Interviewer: The target is a response regulator of citrate/malate metabolism from Cecembia lonarensis, possibly just one domain: MLDIRFFPEEILLVDDDGILNLVHKTIIQRAGLPSSLQCFENGKAALDYIQHKQSGLFQKSLIFLDLYMPQCTGWEFLRVFKDLPPEIKSTFMVVVLSSSVRPQDWELVDSFEEVKLFIEKPLRKKDLEQAIDLFQAFF

The starting binder is a nanobody: QVQLQESGGGLVQAGGSLRLSCAASGNIFGTNRMGWYRQAPGKEREFVAAILAGDISAYADSVKGRFTISRDNAKNTVYLQMNSLKPEDTAVYYCASLIRQYWGQGTQVTVSS

Predicted structure:
Amino acid sequence: MLDIRFFPEEILLVDDDGILNLVHKTIIQRAGLPSSLQCFENGKAALDYIQHKQSGLFQKSLIFLDLYMPQCTGWEFLRVFKDLPPEIKSTFMVVVLSSSVRPQDWELVDSFEEVKLFIEKPLRKKDLEQAIDLFQAFF
Amino acid sequence: QVQLQESGGGLVQAGGSLRLSCAASGNIFGTNRMGWYRQAPGKEREFVAAILAGDISAYADSVKGRFTISRDNAKNTVYLQMNSLKPEDTAVYYCASLIRQYWGQGTQVTVSS
Repeated sequence: MLDIRFFPEEILLVDDDGILNLVHKTIIQRAGLPSSLQCFENGKAALDYIQHKQSGLFQKSLIFLDLYMPQCTGWEFLRVFKDLPPEIKSTFMVVVLSSSVRPQDWELVDSFEEVKLFIEKPLRKKDLEQAIDLFQAFF
Repeated sequence: QVQLQESGGGLVQAGGSLRLSCAASGNIFGTNRMGWYRQAPGKEREFVAAILAGDISAYADSVKGRFTISRDNAKNTVYLQMNSLKPEDTAVYYCASLIRQYWGQGTQVTVSS
């Protein structure tokens, strides 16, 4: 049965924790979403993918971004992402996943308008549903 | 931490209007991306509307064209204007900070036919 609401073409999991990526991938797959999943273990790899991706007409993607990773942090990802052309940025929705609840992290995330939602790790089914609802309303 | 207080709920006839308010107090960082959710008896909580950075708004399909989300930054208050209300809109309405995942206590909206 065709769903009249659309889902992300792809979901990007950007987190250096390979075990956690597997857990989150399993949760997403069990939700039955038709989205492809892409895992990146650092922010640089994810940015390279995003910048070389050829935009299809109206294709939209969802990013789950960890803030604290070695080499290229989620913060460094956000700084580069903020400066990408609007044509590229408008095809992605960024959701931060973090184990940190420090007030300074919230203040800094608040400064990045590109972040639409902040979820505490681990990603649960209810959190995924919240992200998808916002995605569908935003696009 | 931030505290969120909803108000403005009540009993209204079908076709009527209500305006809900969500006042934020305390440490208000992370309240510039706010959402409204609702939960009817025996149902799961569902998304209603969000106001994002740059005052960009987004709506669930079931409320588009009837509900309007807005914000008054001077008062740290987010509003939900609900027009053309239906009995299906009967629920407890909650506001939430999307960055900090804090929720208010909720306000009851009852739409009679």

Where do they meet?

Designer: At the target's Leu117 to Ile119 strand, the preceding loop, and helices bearing Trp106, Asp110 and Leu134. Numbering is sequential along each chain, and here residues below 106 are always the binder's, the rest the target's. All structures and outcomes are computed, so they are plausible guesses rather than measurements.

Interviewer: What does R100F/Q101G do?

Designer: In CDR3, Arg100 rests against target Trp106, while Gln101 hydrogen-bonds to Gln130 and the Phe118 backbone. The mutant is predicted to bind more weakly. It has no reliable pose, so the cause is unclear.

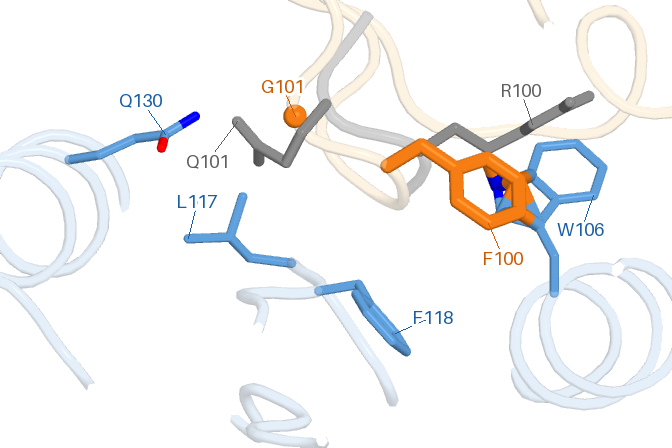
R100F/Q101G near target Trp106, Phe118 and Gln130, with old side chains gray, new ones orange and target residues blue. Each close-up shows one of several predicted models, with close polar atoms joined by dashes; the description keeps to bonds found in a majority of the models.

Interviewer: And F29N/I99W?

Designer: Phe29 in CDR1 touches target Glu107, and Ile99 in CDR3 nestles against Val109, Leu117 and Phe118. Predicted affinity falls sharply, with no convincing placement. Tryptophan may be too bulky for that hydrophobic patch.

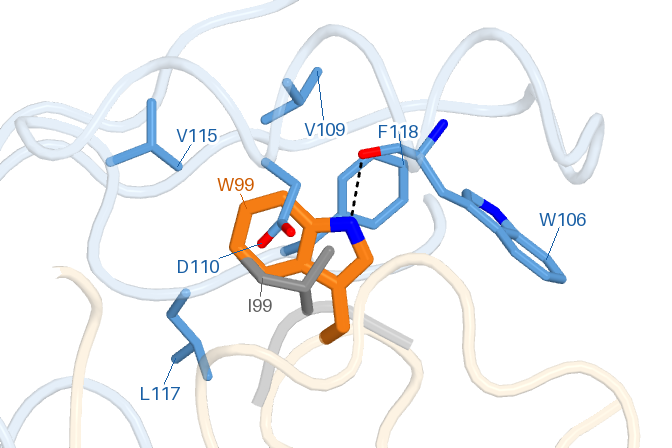
I99W beside target Val109, Leu117 and Phe118.

Interviewer: What about Y59K/R100P?

Designer: Tyr59 in CDR2 grazes target Ala137, and Arg100 meets Trp106. The pair is predicted to be damaging. The pose is uncertain, but proline might distort the CDR3 backbone.

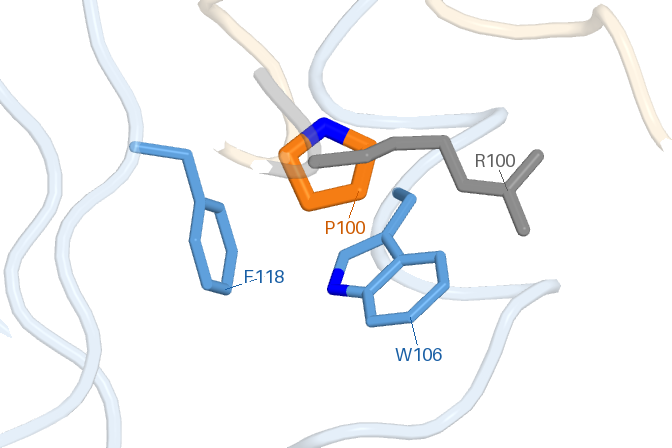
R100P near target Trp106 and Phe118.

Interviewer: How does Y59F/I99Y fare?

Designer: It alters the light Ala137 contact and the isoleucine on the hydrophobic patch. This mutant is predicted to bind far more weakly, without a trustworthy pose. Position 59 loses only a hydroxyl, so I suspect the ring at 99.

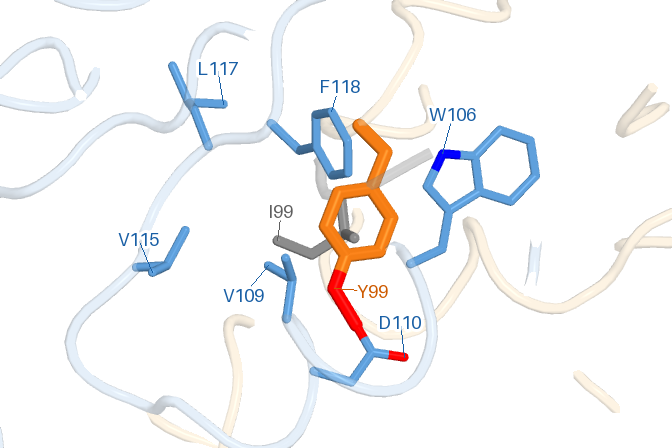
I99Y beside target Val109, Leu117 and Phe118.

Interviewer: And R33I/I99V?

Designer: Arg33 in CDR1 forms a salt bridge with target Asp110 and hydrogen-bonds to the backbones of Asp110, Phe112 and Val115. Ile99 covers the patch. Predicted affinity falls steeply, and no dependable pose emerges. An isoleucine side chain cannot make those polar bonds, and valine offers less surface, so either could contribute.

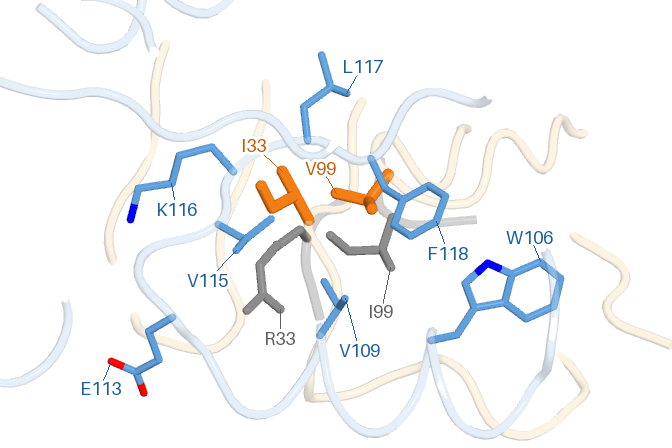
R33I/I99V laid onto the earlier design's pose, near target Val109, Val115 and Leu117.

Interviewer: What happens with A50V/A53R?

Designer: In CDR2, Ala50 brushes target Leu134 and Ala53 sits against Glu113. The pair is predicted to be very damaging. Crowding is conceivable, but there is no firm pose to show it.

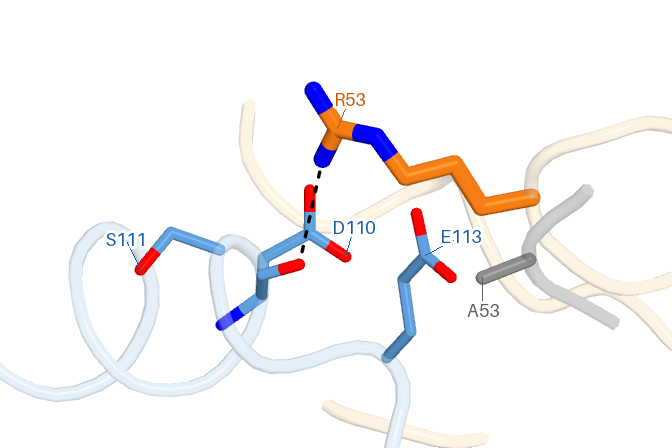
A53R near target Asp110 and Glu113.

Interviewer: And G30S/Q101G?

Designer: Gly30 in CDR1 just reaches target Asp110, and Gln101 bonds to Phe118 and Gln130. Predicted affinity falls a long way, leaving the placement unresolved. Position 30 might need glycine's flexibility, though that is speculative.

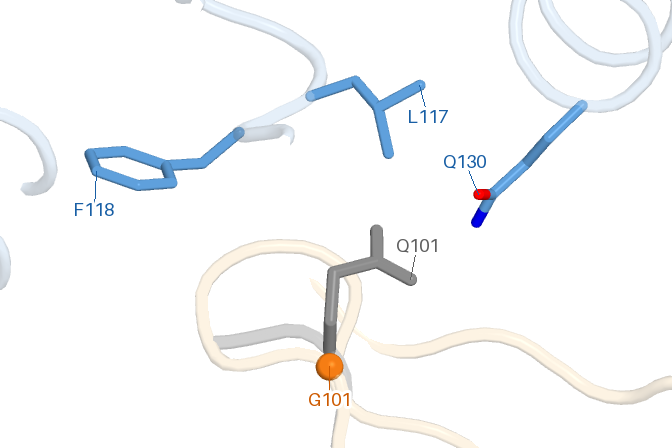
Q101G near target Phe118 and Gln130.

Interviewer: What of A53H/I99F?

Designer: Ala53 touches target Glu113, and Ile99 the hydrophobic patch. The mutant is predicted to bind much more weakly, so the start remains the running best. The pose is again unreliable. Each aromatic at 99 accompanies a large loss, suggesting limited room.

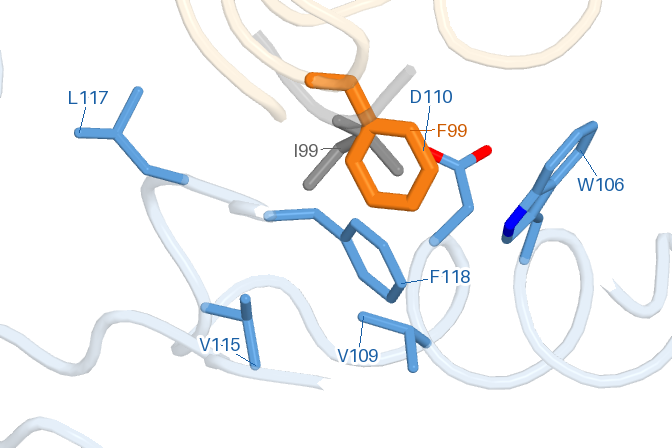
I99F beside target Val109, Leu117 and Phe118.

Interviewer: And F29P/L52F?

Designer: Phe29 contacts target Glu107, while Leu52 in CDR2 lies against Lys116 and Phe138. Predicted affinity rises greatly, making this the running best. Pro29 only skims Asp110, and Phe52 keeps leucine's partners. The ring may fill that space better, or proline may stiffen CDR1, but the contacts don't settle it.

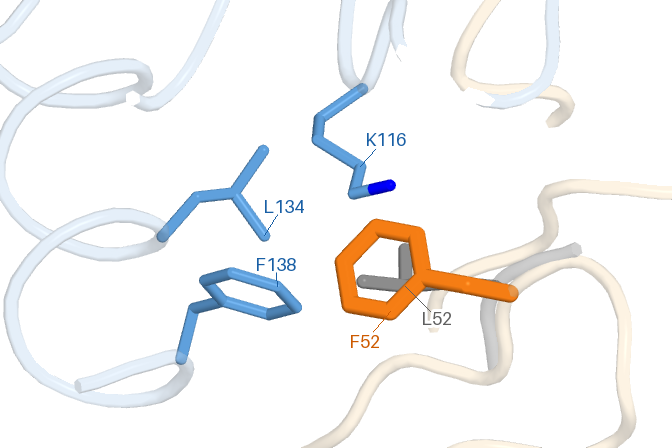
L52F among target Lys116, Leu134 and Phe138.

Interviewer: On that background, what does R33Y/L98R do?

Designer: Arg33 holds target Asp110 and the adjoining loop. Leu98 in CDR3 touches Leu117 and Leu134 and pairs backbone to backbone with Phe118. The substitutions are predicted to be severely damaging, with no credible pose. Losing a salt bridge and putting charge among leucines could both hurt.

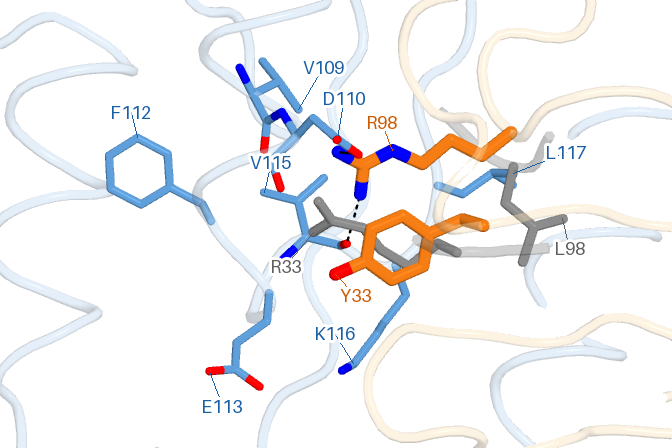
R33Y/L98R near target Asp110, Val115 and Leu117.

Interviewer: How about A50P/A58L?

Designer: Ala50 lightly touches target Leu134, and Ala58 in CDR2 meets Ala137. Predicted affinity falls sharply. Pro50 now presses on Leu134, Leu58 reaches Asp133 as well as Ala137, and CDR3 gains contacts with Trp106 and Asp110. However, binder Phe47 loses Ala137, Phe52 loses Phe138, and Ala53 loses Glu113. The added bulk probably shifts the nanobody.

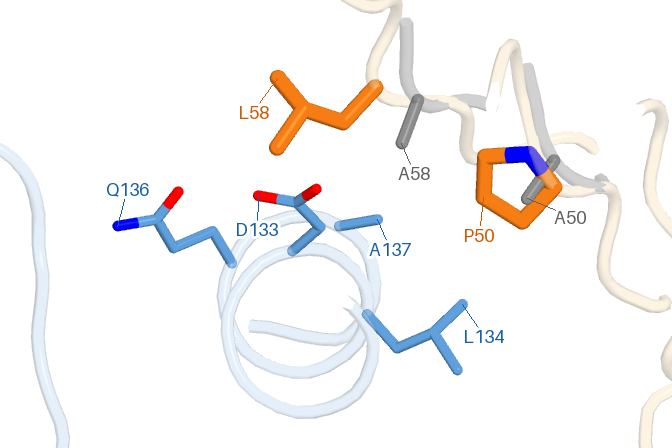
A50P/A58L near target Asp133, Leu134 and Ala137, with the old binder laid onto the new pose.

Interviewer: And P29R/Q101G?

Designer: Pro29 grazes target Asp110, and Gln101 bonds to the Phe118 backbone. The pair is predicted to be tolerated, with about the same affinity, and isn't carried forward. Neither new residue keeps a stable contact, suggesting that both old side chains are dispensable here.

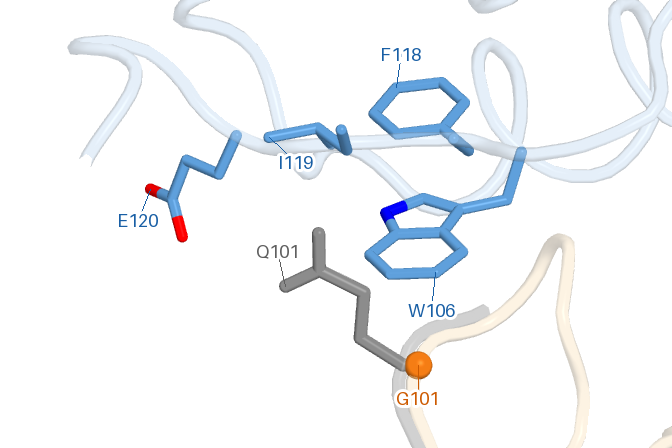
Q101G near target Trp106, Phe118 and Ile119.

Interviewer: What does R33I/Q101N do?

Designer: Arg33 grips target Asp110 and the loop backbone, and Gln101 bonds to Phe118. The mutant is predicted to bind far more weakly. Ile33 merely leans on Lys116, and Asn101 finds no lasting partner. Binder Tyr37 also loses its hydrogen bond to Gln130, and Ile99 loses Val109. Since Gln101 seems dispensable, the missing bonds at 33 are the likelier cause.

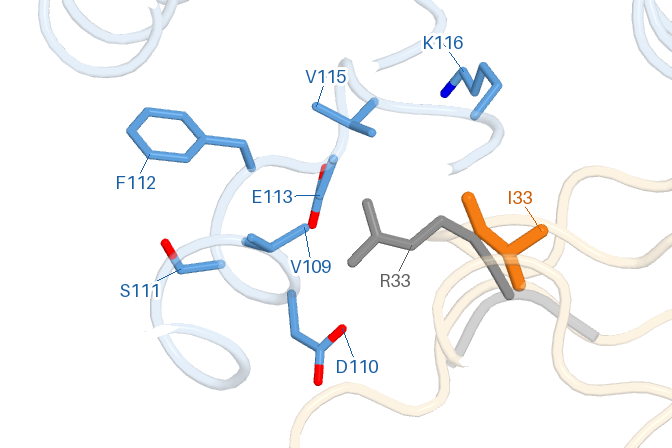
R33I near target Asp110, Phe112, Val115 and Lys116.

Interviewer: And L98Q/R100Y?

Designer: Leu98 lies against target Leu117 and Leu134, and Arg100 against Trp106. Predicted affinity falls steeply. Gln98 keeps Leu117 and the backbone bond but loses Leu134. Tyr100 touches Trp106, Glu107 and Asp110, hydrogen-bonding to the last, and binder Tyr102 also reaches Trp106. I suspect polar glutamine suits its hydrophobic neighbours poorly.

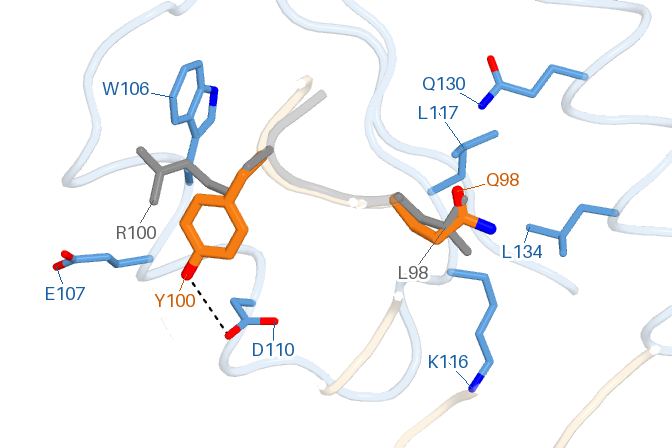
L98Q/R100Y near target Trp106, Asp110, Leu117 and Leu134.

Interviewer: What about R33K/R100Y?

Designer: Arg33 bonds to target Asp110 and the loop, while Arg100 rests on Trp106. This mutant is predicted to bind more tightly and becomes the running best. Lys33 preserves the salt bridge and backbone bonds, and Tyr100 again adds Glu107 and Asp110, although Phe52 loses Phe138. Tyrosine's broader contact may explain the gain, but it isn't isolated. Its presence here also points to L98Q as the previous mutant's problem.

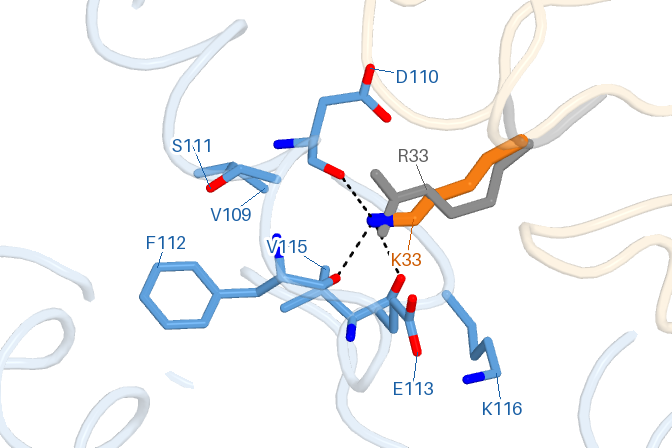
R33K near target Asp110, Phe112 and Val115.

Interviewer: And A53P/G54K?

Designer: Ala53 touches target Glu113, while neighbouring Gly54 has no consistent partner. The pair is predicted to be advantageous and is kept. Pro53 stays against Glu113, and Lys54 forms a salt bridge with it. That charge pairing plausibly helps, and proline may steady CDR2.

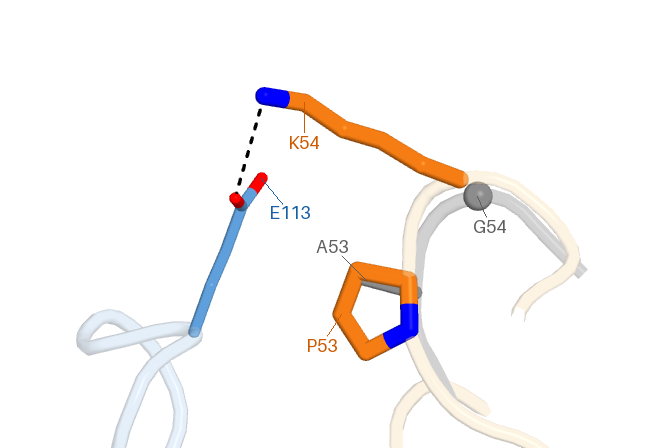
A53P/G54K beside target Glu113.

Interviewer: Which design is best overall?

Designer: The one carrying F29P/R33K/L52F/A53P/G54K/R100Y, which has a confidently modelled interface and is predicted to bind far more tightly than the start: QVQLQESGGGLVQAGGSLRLSCAASGNIPGTNKMGWYRQAPGKEREFVAAIFPKDISAYADSVKGRFTISRDNAKNTVYLQMNSLKPEDTAVYYCASLIYQYWGQGTQVTVSS

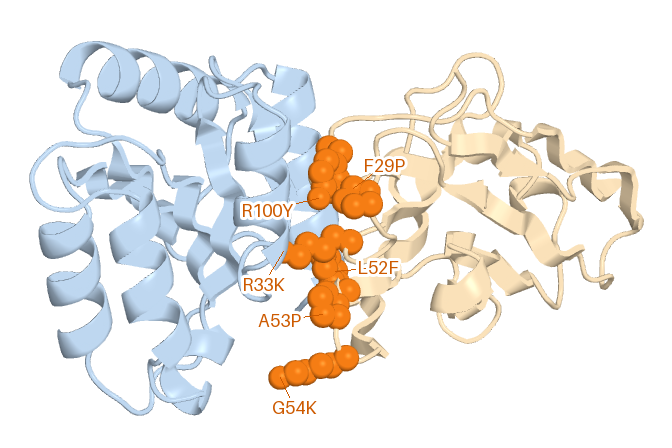
The final complex, with the target pale blue, the binder pale orange and side chains that differ from the start as orange spheres.

Interviewer: What does this target want from a binder?

Designer: The predictions favor a positive hydrogen-bond donor at binder position 33, facing target Asp110 and the loop backbone. They favor aliphatic Leu98 and Ile99 against the strand around Leu117, with Leu98's backbone bonded to Phe118. Around that core, they favor Tyr100 by Trp106 and Asp110, Phe52 by Lys116 and Leu134, Lys54 opposite Glu113, and prolines at 29 and 53.

Because the substitutions come in pairs, individual preferences remain inferences. Still, the predictions favor keeping 50 and 58 small, and avoiding uncharged residues at 33, polar or charged ones at 98, and aromatics at 99.